The surface that this antibody Fv covered on its target, a PadR-family transcription regulator domain, was mostly helical. It ran from a cluster of lysines across a patch of small and aromatic side chains to a glutamate at the far edge. All structures and effects on binding described here were computed by a predictive model, and none was measured.

Target: MKISKELLKGSTSILLLSQLARGDLYGYELVKEIEKRSEGVFALKEGTLYPLLHALEAEQWVESYWSEQQGRKRKYYRITERGLKGLQEKKQEWQAYKVAVERVVGEGWA

Starting design: VH: QVQLVQSGAEVKKPGASVKVSCKASGYTFTGYFIHWVRQAPGQGLEWMGYIMPKGGGAKYNEKFKGKATMTSDTSASTAYMELSSLRSDDTAVYYCARALDILYQYLAYWGQGTTVTVSS VL: DIVMTQSPSTLSASVGDRVTITCKASQSIDDDLAWYQQKPGKAPKLLISDASTLQSGVPSRFSGSGSGTEFTLTISSLQPDDFATYFCQQDDSLPFTFGQGTKLEIK

Predicted complex (target, then binder):
């Protein structure tokens, strides 16, 4: 099932931040982890991923660095302390949103 | 009302530089990406890159790395693109454009374009 | 880079005609496609996002369809204001790329 871009719009940053809270990742790994954990529901494209990472860097929620592995340089992303605080706030907002939507819609689904 | 107003036409000699400005109004400048797109005479559109005004993070089309430098001045709500070592094939109209929103980079608002002519 | 190929390159039509312009991507881009209209001496105007989402202020005679590698822009009843060049653009992968354009001319 493919979720509309409108529905995804409000949740994409929480997805990125939550994966980076588990450890530093480069872009490809980040996409693959989100896709795997969502069982294919969230499949971010480069055209969406990198602008969002740059927006998170602009807010200083994420920082990046180059790391060399087997002679190949990769740009890794790391969540900052500010980003961890932001992630907690977004999780709280999401939970409140989820509860409110379920109360109005009348569906409990997991 | 979102508006992007670009600097005027430029005529340059090969080897010179030019810096095109794009002044934004009608929205929070730091909240959206600014993209640059070029159009050579009689040709199609070519994406050059984008910049996030807050923090200055940028992504370039590889074709224009070393040629183009994108910057911004948040206090003036203005984005800039500098082209270096100009050649005659850099003659084109250069557009700035703002993305529709932070997440999806459809180019919803466009500047009027700046014609850069490089002639010997 | 994803290559976007439009056809036809030039299309001649009369007011009132139904016209269709196609855009083919060199690999799947899902529905990550936009259509732009450009008149001579003017900046492009965004008509359609996400292959089929009509932008505010764009007349309903414009519609988009397709997914994967093949996309169409349709004008159901051509008006004088519609004679222009049309570009598709993919926003799936970096760098973003445009089709070469389709010039829609009065017959």
């Amino acid at each position: 099932m493919k979720i509309s871009k409108e529905l995804l719009k409000g949740s994409t940053s929480i997805l990125l931040l939550s994966q980076l809270a588990r450890g530093d990742l480069y872009g490809y790994e980040l996409v693959k982890e989100i896709e795997k954990r969502s069982e294919g529901v969230f499949a971010l494209k480069e055209g969406t991923l990198y602008p969002l990472l740059h927006a998170l860097e602009a807010e200083q929620w994420v920082e990046s660095y180059w790391s060399e592995q087997q002679g190949r340089k990769r740009k890794y992303y790391r969540i900052t302390e500010r980003g961890l605080k932001g992630l907690q706030e977004k999780k709280q907002e999401w939970q409140a949103y989820k509860v409110a939507v379920e109360r109005v819609v009348g569906e409990g689904w997991a | 009302q979102v508006q992007l107003v670009q600097s005027g036409a430029e005529v340059k000699k090969p080897g010179a530089s030019v810096k095109v400005s794009c002044k934004a109004s009608g929205y929070t400048f730091t909240g959206y990406f600014i993209h640059w797109v070029r159009q050579a005479p009689g040709q199609g559109l070519e994406w050059m890159g984008y910049i996030m005004p807050k923090g200055g993070g940028a992504k370039y089309n590889e074709k224009f790395k070393g040629k183009a430098t994108m910057t911004s001045d948040t206090s003036a709500s203005t984005a800039y693109m500098e082209l270096s070592s100009l050649r005659s094939d850099d003659t084109a109209v250069y557009y700035c454009a703002r993305a529709l929103d932070i997440l999806y980079q459809y180019l919803a608002y466009w500047g009027q374009g700046t014609t850069v002519t490089v002639s010997s | 880079d994803i290559v976007m190929t439009q056809s036809p390159s030039t299309l001649s039509a009369s007011v009132g005609d139904r016209v269709t312009i196609t855009c083919k991507a060199s690999q799947s881009i899902d529905d990550d496609l936009a259509w732009y209209q450009q008149k001579p001496g003017k900046a492009p105007k965004l008509l359609i996002s996400d292959a089929s989402t009509l932008q505010s202020g764009v007349p309903s005679r414009f519609s988009g369809s397709g997914s994967g590698t093949e996309f169409t822009l349709t004008i159901s009843s051509l008006q004088p204001d519609d004679f222009a060049t049309y570009f598709c653009q993919q926003d799936d992968s970096l760098p973003f790329t445009f089709g070469q354009g389709t010039k829609l001319e009065i017959k």

Numbering is sequential along each chain. Antibody residues carry a VH or VL label, and unlabelled residues belong to the target. At the start, aspartates on both chains paired with K2, K5, K9 and K45, while VH aromatic rings lay against P51 and H54. Each variant was made from the working design, meaning the best so far, and its mutations were carried forward only if it ranked higher.

The variant with VH A58→H and VL F96→N was predicted to associate far less readily than the starting design. VH A58 had only grazed H54, while VL F96 had rested on G47. Glycine leaves backbone exposed for a flat ring to cover, a job that asparagine would probably do poorly. The model could not place this variant reliably, however, and either mutation might have been responsible.

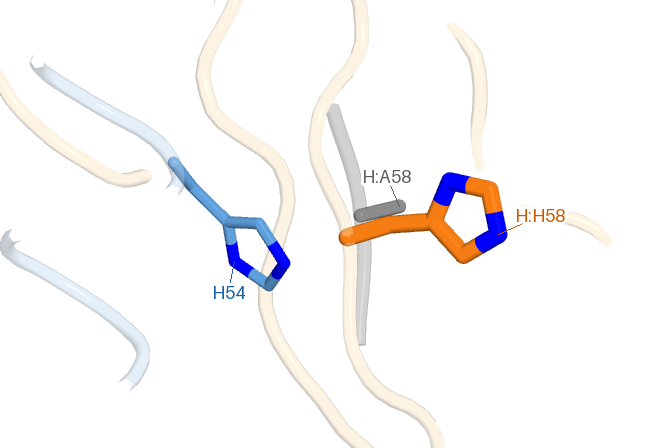
VH A58→H near target H54, with the old side chain in gray, the new one in orange and the target in blue. Only one of the repeated predictions is pictured each time, with dashes for its possible hydrogen bonds; the text goes by what most predictions agree on, which may be fewer bonds.

Given VH Y104→D and VL F96→H, the variant was expected to fall far short of the working design, and no dependable complex emerged. The original rings had lain against K5 and G47, respectively. Aspartate might attract a lysine, but it cannot cover the hydrocarbon stem as tyrosine can. That loss, or the smaller, more polar ring over G47, could explain the result.

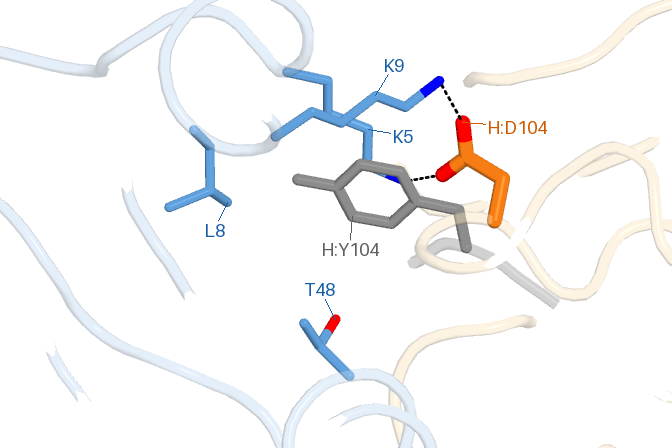
VH Y104→D with target K5, L8, K9 and T48.

For VH G55→N with VH I102→L, the computed verdict was a gain, and both joined the working design. The asparagine settled against A58, whereas glycine had made no consistent contact. The leucine only brushed P51 and A55, where isoleucine had packed on A55, and VH D101 stopped packing against K9 while keeping its salt bridge. The added contact with A58 seemed the likelier benefit, though neither mutation was tested alone.

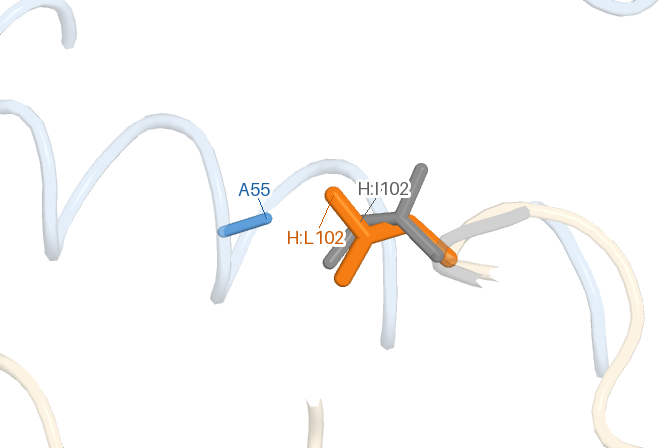
VH I102→L beside target A55.

The model's output for VL L94→R was severely impaired binding. Leucine had leaned on the target's Y50 while its backbone hydrogen-bonded to E46. Arginine might seem a natural partner for that glutamate, but the variant found no convincing fit. Its long, charged side chain may have upset both the packing and the backbone's position.

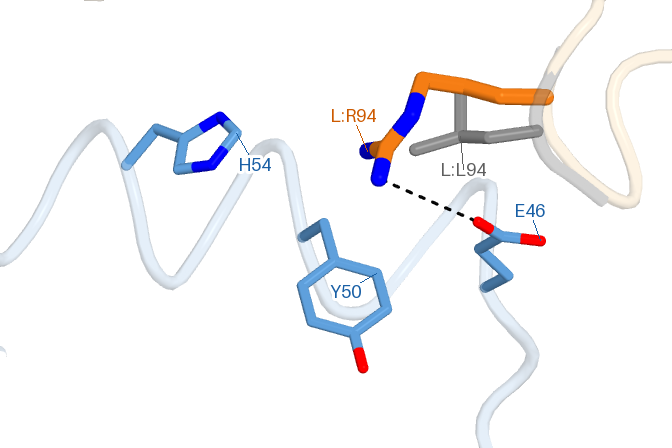
VL L94→R with target E46, Y50 and H54.

Predicted binding after VH D101→Q and VL F96→T was reduced. The neutral glutamine gave up the salt bridge to K9 and merely skimmed it and E6, while threonine lost the contact with G47. VH L103, VH Y104 and VH Q105 also shed packing, which suggested that the VH CDR3 loop had loosened. New contacts from VL D32 to K45 and from VL L94 to P51 apparently did not compensate.

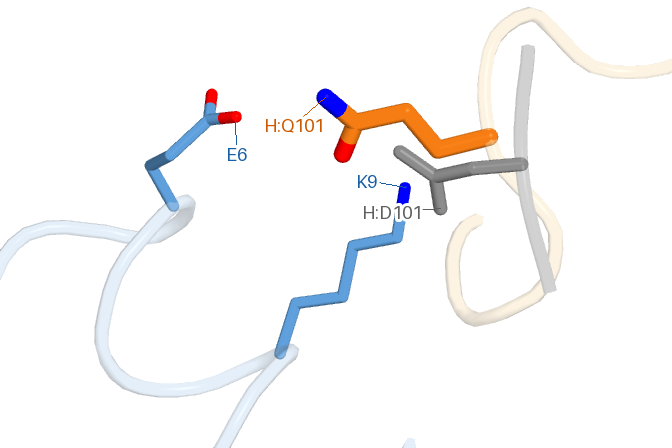
VH D101→Q near target E6 and K9.

With VH Y50→R and VL D92→E, the antibody was predicted to associate much less readily, and its placement became uncertain. VH Y50 had covered P51 and H54 and hydrogen-bonded to the histidine. VL D92 had formed a salt bridge with K45, plus backbone hydrogen bonds with E46 and G47. Glutamate preserved that charge at greater length, so arginine was the more drastic change, but their effects could not be separated.

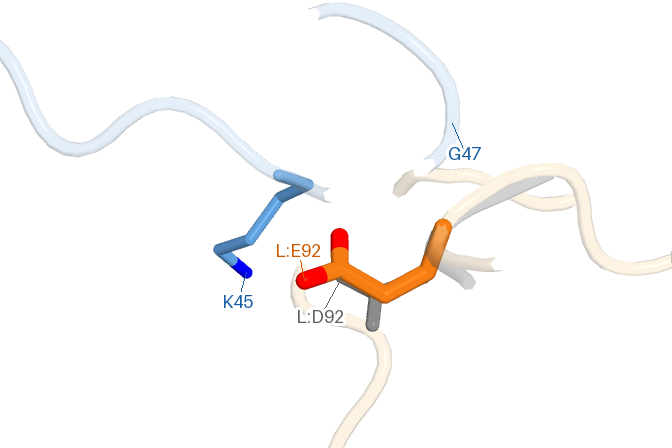
VL D92→E near target K45 and G47, with the variant overlaid on the earlier design's pose.

Given VH Y50→G alone, the variant was expected to bind far more weakly than the working design. Glycine removed both the ring that met P51 and H54 and the hydroxyl available for hydrogen bonding, and the model no longer settled on a bound arrangement. This single mutation pointed to the tyrosine as an anchor, although glycine's flexibility may also have unsettled the surrounding antibody structure.

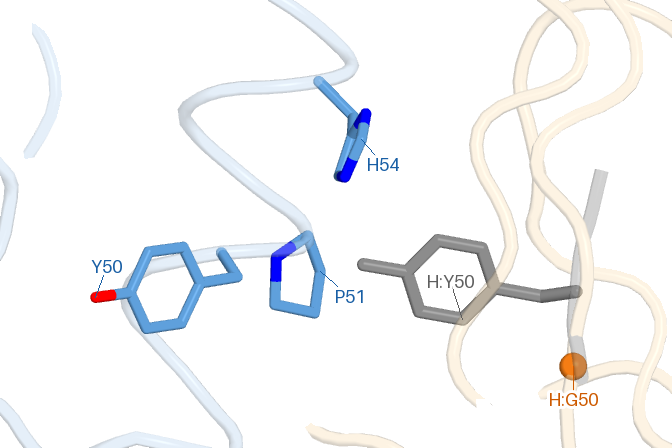
VH Y50→G with target Y50, P51 and H54.

The computed verdict on VH L103→I with VL D92→L was a loss. Isoleucine, which branches closer to the backbone, kept K9 and T48 but exchanged T12 for L52. VL L92 retained the backbone hydrogen bonds and still lay against K45, yet could not form the salt bridge. VL D32 picked up that lysine instead. The missing charge was a plausible cost, as was the altered VH packing.

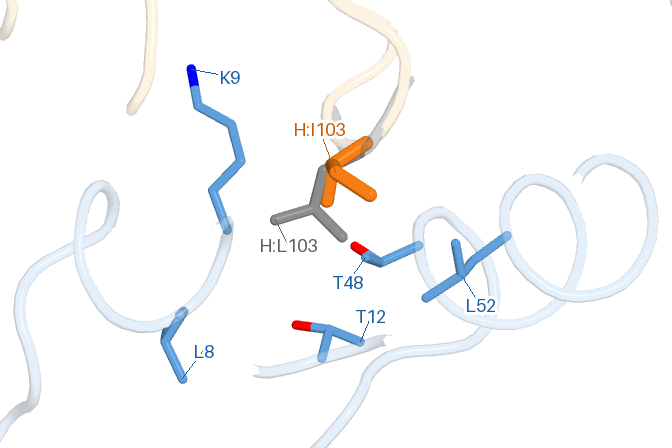
VH L103→I among target L8, K9, T12, T48 and L52.

For VH Y50→R with VL D32→N, the model returned greatly impaired binding and no trustworthy complex. The tyrosine over P51 and H54 was gone again, this time along with a charge that had paired with K5. Since glycine alone at VH position 50 had also been very damaging, losing the tyrosine was probably explanation enough.

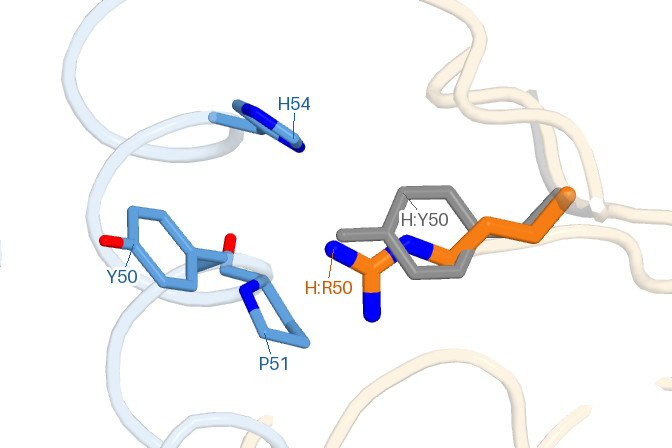
VH Y50→R near target Y50, P51 and H54, with the variant overlaid on the earlier design's pose.

After VH K54→V, predicted binding dropped sharply. The lysine had stretched along A58 and E59 and formed a salt bridge with the glutamate. Short, uncharged valine offered neither that reach nor that attraction, and the variant could not be positioned with confidence. This charge pair appeared to matter despite sitting at the edge of the site.

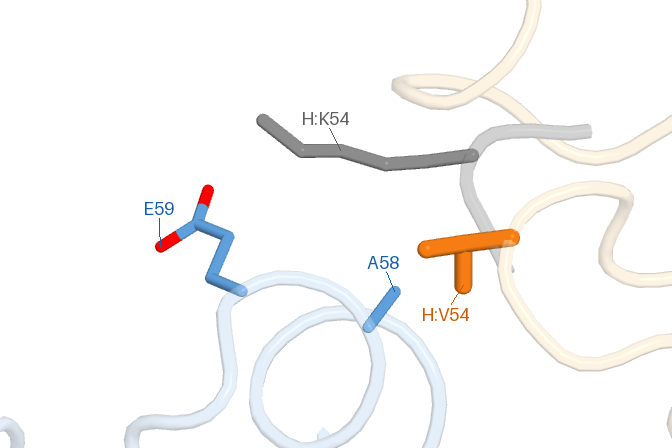
VH K54→V beside target A58 and E59.

The variant carrying VL D32→F and VL D91→T was predicted to associate more readily, and it became the working design. Phenylalanine traded a salt bridge with K5 for packing against both K5 and K45, while VH Y106 lost its hydrogen bond to K5. VL position 91 only grazed G47 before and after. With other aspartates nearby to meet the lysines' charges, covering their stems may have been worth more than another acid, though the threonine could have helped indirectly.

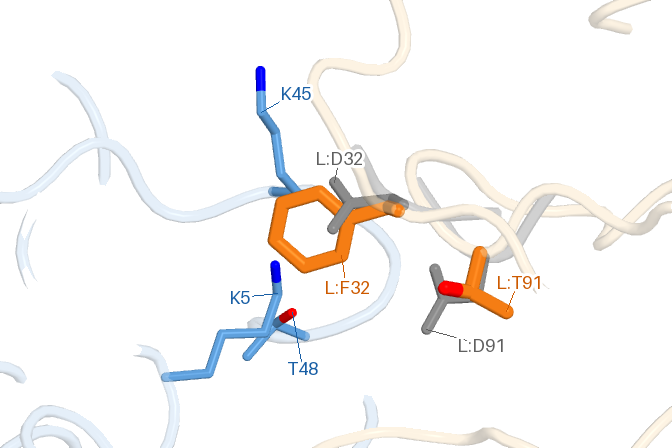
VL D32→F and VL D91→T with target K5, K45 and T48.

Given VH Y106→D and VL F32→D, the variant was expected to fall short of the working design. VL D32 recovered its salt bridge to K5 but gave up the packing on both lysines. VH D106 made no lasting contact where tyrosine had lightly touched K5, and VH Y104 gained a hydrogen bond to the K5 backbone. The result fitted a preference for the ring at VL position 32 without isolating it.

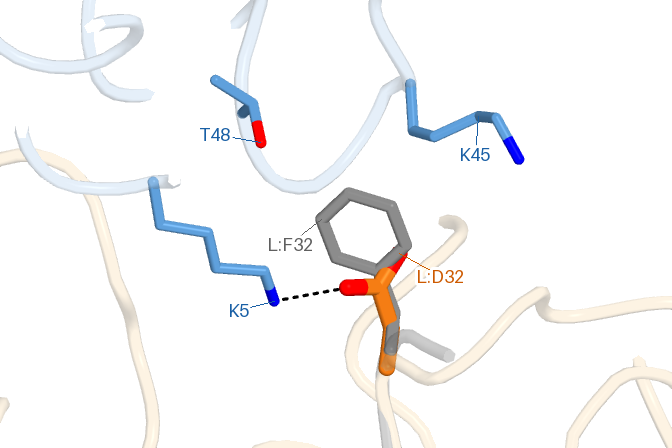
VL F32→D with target K5, K45 and T48.

For VH Y104→H with VL D50→N, the predicted verdict was a large loss, with no well-defined complex. The tyrosine had lain against K5 and K9, and the aspartate had both packed on K5 and paired with its charge. Shrinking the ring and neutralizing the acid probably weakened the hold on that lysine in two ways at once.

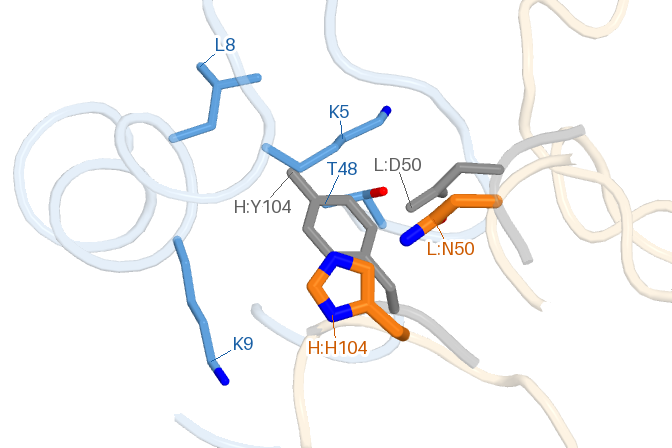
VH Y104→H and VL D50→N with target K5, L8, K9 and T48.

The model's output for VL D92→Q was impaired binding. Glutamine still rested on K45 and kept the backbone hydrogen bond to G47, but the salt bridge and the backbone bond to E46 disappeared. VH Y106 regained its hydrogen bond to K5. Together with the earlier leucine variant, this suggested that packing on K45 was no substitute for matching its charge from this position.

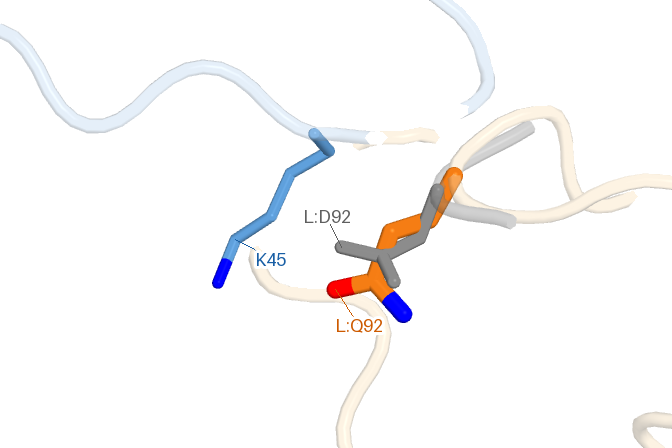
VL D92→Q beside target K45.

Predicted binding after VH K59→L improved, and the mutation entered the working design. Both side chains packed against H54, so the contacts alone did not explain the gain. Leucine may have offered the ring a better nonpolar surface without bringing a charge into the interface.

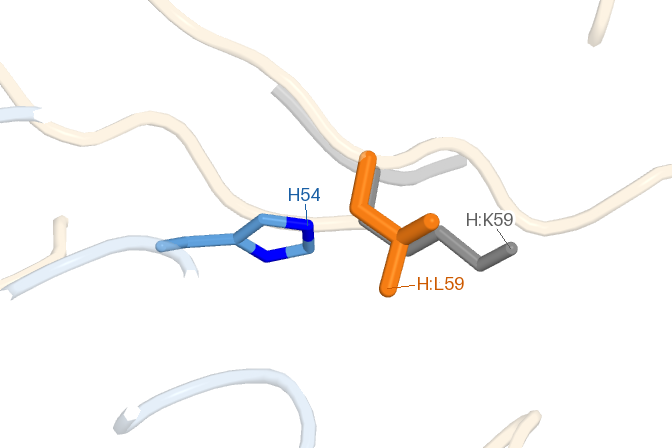
VH K59→L beside target H54.

The VH D101→P variant was predicted to associate far less readily than the working design. The salt bridge to K9 vanished, and proline made no stable contact. Its neighbors shifted too: VH L103 left T48 and L52, and VH Y104 left K5 and reached P51 and L52. Proline's constrained backbone probably reshaped the loop, compounding the loss of charge.

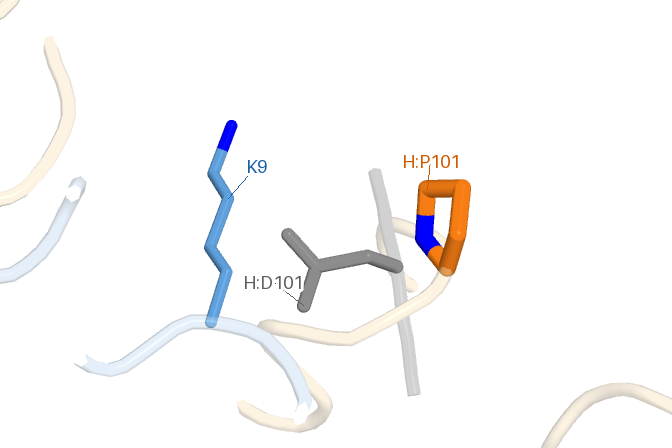
VH D101→P beside target K9.

The best design overall combined VH G55→N, VH K59→L, VH I102→L, VL D32→F and VL D91→T. It was predicted to bind far better than the start, with a confidently modelled interface.

Final design: VH: QVQLVQSGAEVKKPGASVKVSCKASGYTFTGYFIHWVRQAPGQGLEWMGYIMPKNGGALYNEKFKGKATMTSDTSASTAYMELSSLRSDDTAVYYCARALDLLYQYLAYWGQGTTVTVSS VL: DIVMTQSPSTLSASVGDRVTITCKASQSIDDFLAWYQQKPGKAPKLLISDASTLQSGVPSRFSGSGSGTEFTLTISSLQPDDFATYFCQQTDSLPFTFGQGTKLEIK

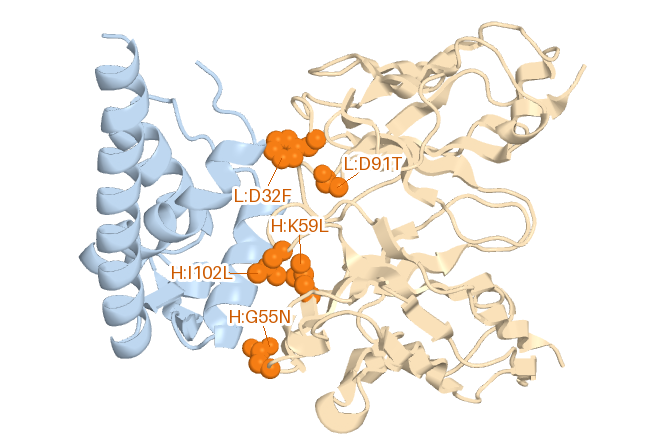
The final complex, with the target in pale blue, the antibody in pale orange and side chains that differ from the start as orange spheres.

Around the target's lysines, the predictions favored a mixture of acids and nonpolar cover. VH D101 paired with K9, VL D31 and VL D50 with K5, and VL D30 and VL D92 with K45, while VH L103, VH Y104 and VL F32 packed alongside. In the middle, they favored backbone hydrogen bonds to E46 and G47 and aromatic or aliphatic side chains: VL F96 on G47, VL L94 on the target's Y50, VH Y50 on P51 and H54, and VH L59 on H54. The far edge suited a long positive side chain, VH K54, opposite E59, and possibly the extra contact from VH N55 to A58.

The changes to avoid, by these predictions, were removing the charge at VH K54, VH D101 or VL D92, stripping the ring from VH Y50, and putting arginine at VL position 94 or proline at VH position 101. Smaller, more polar replacements for VH Y104 and VL F96 also looked unfavorable, although that evidence came only from paired mutations.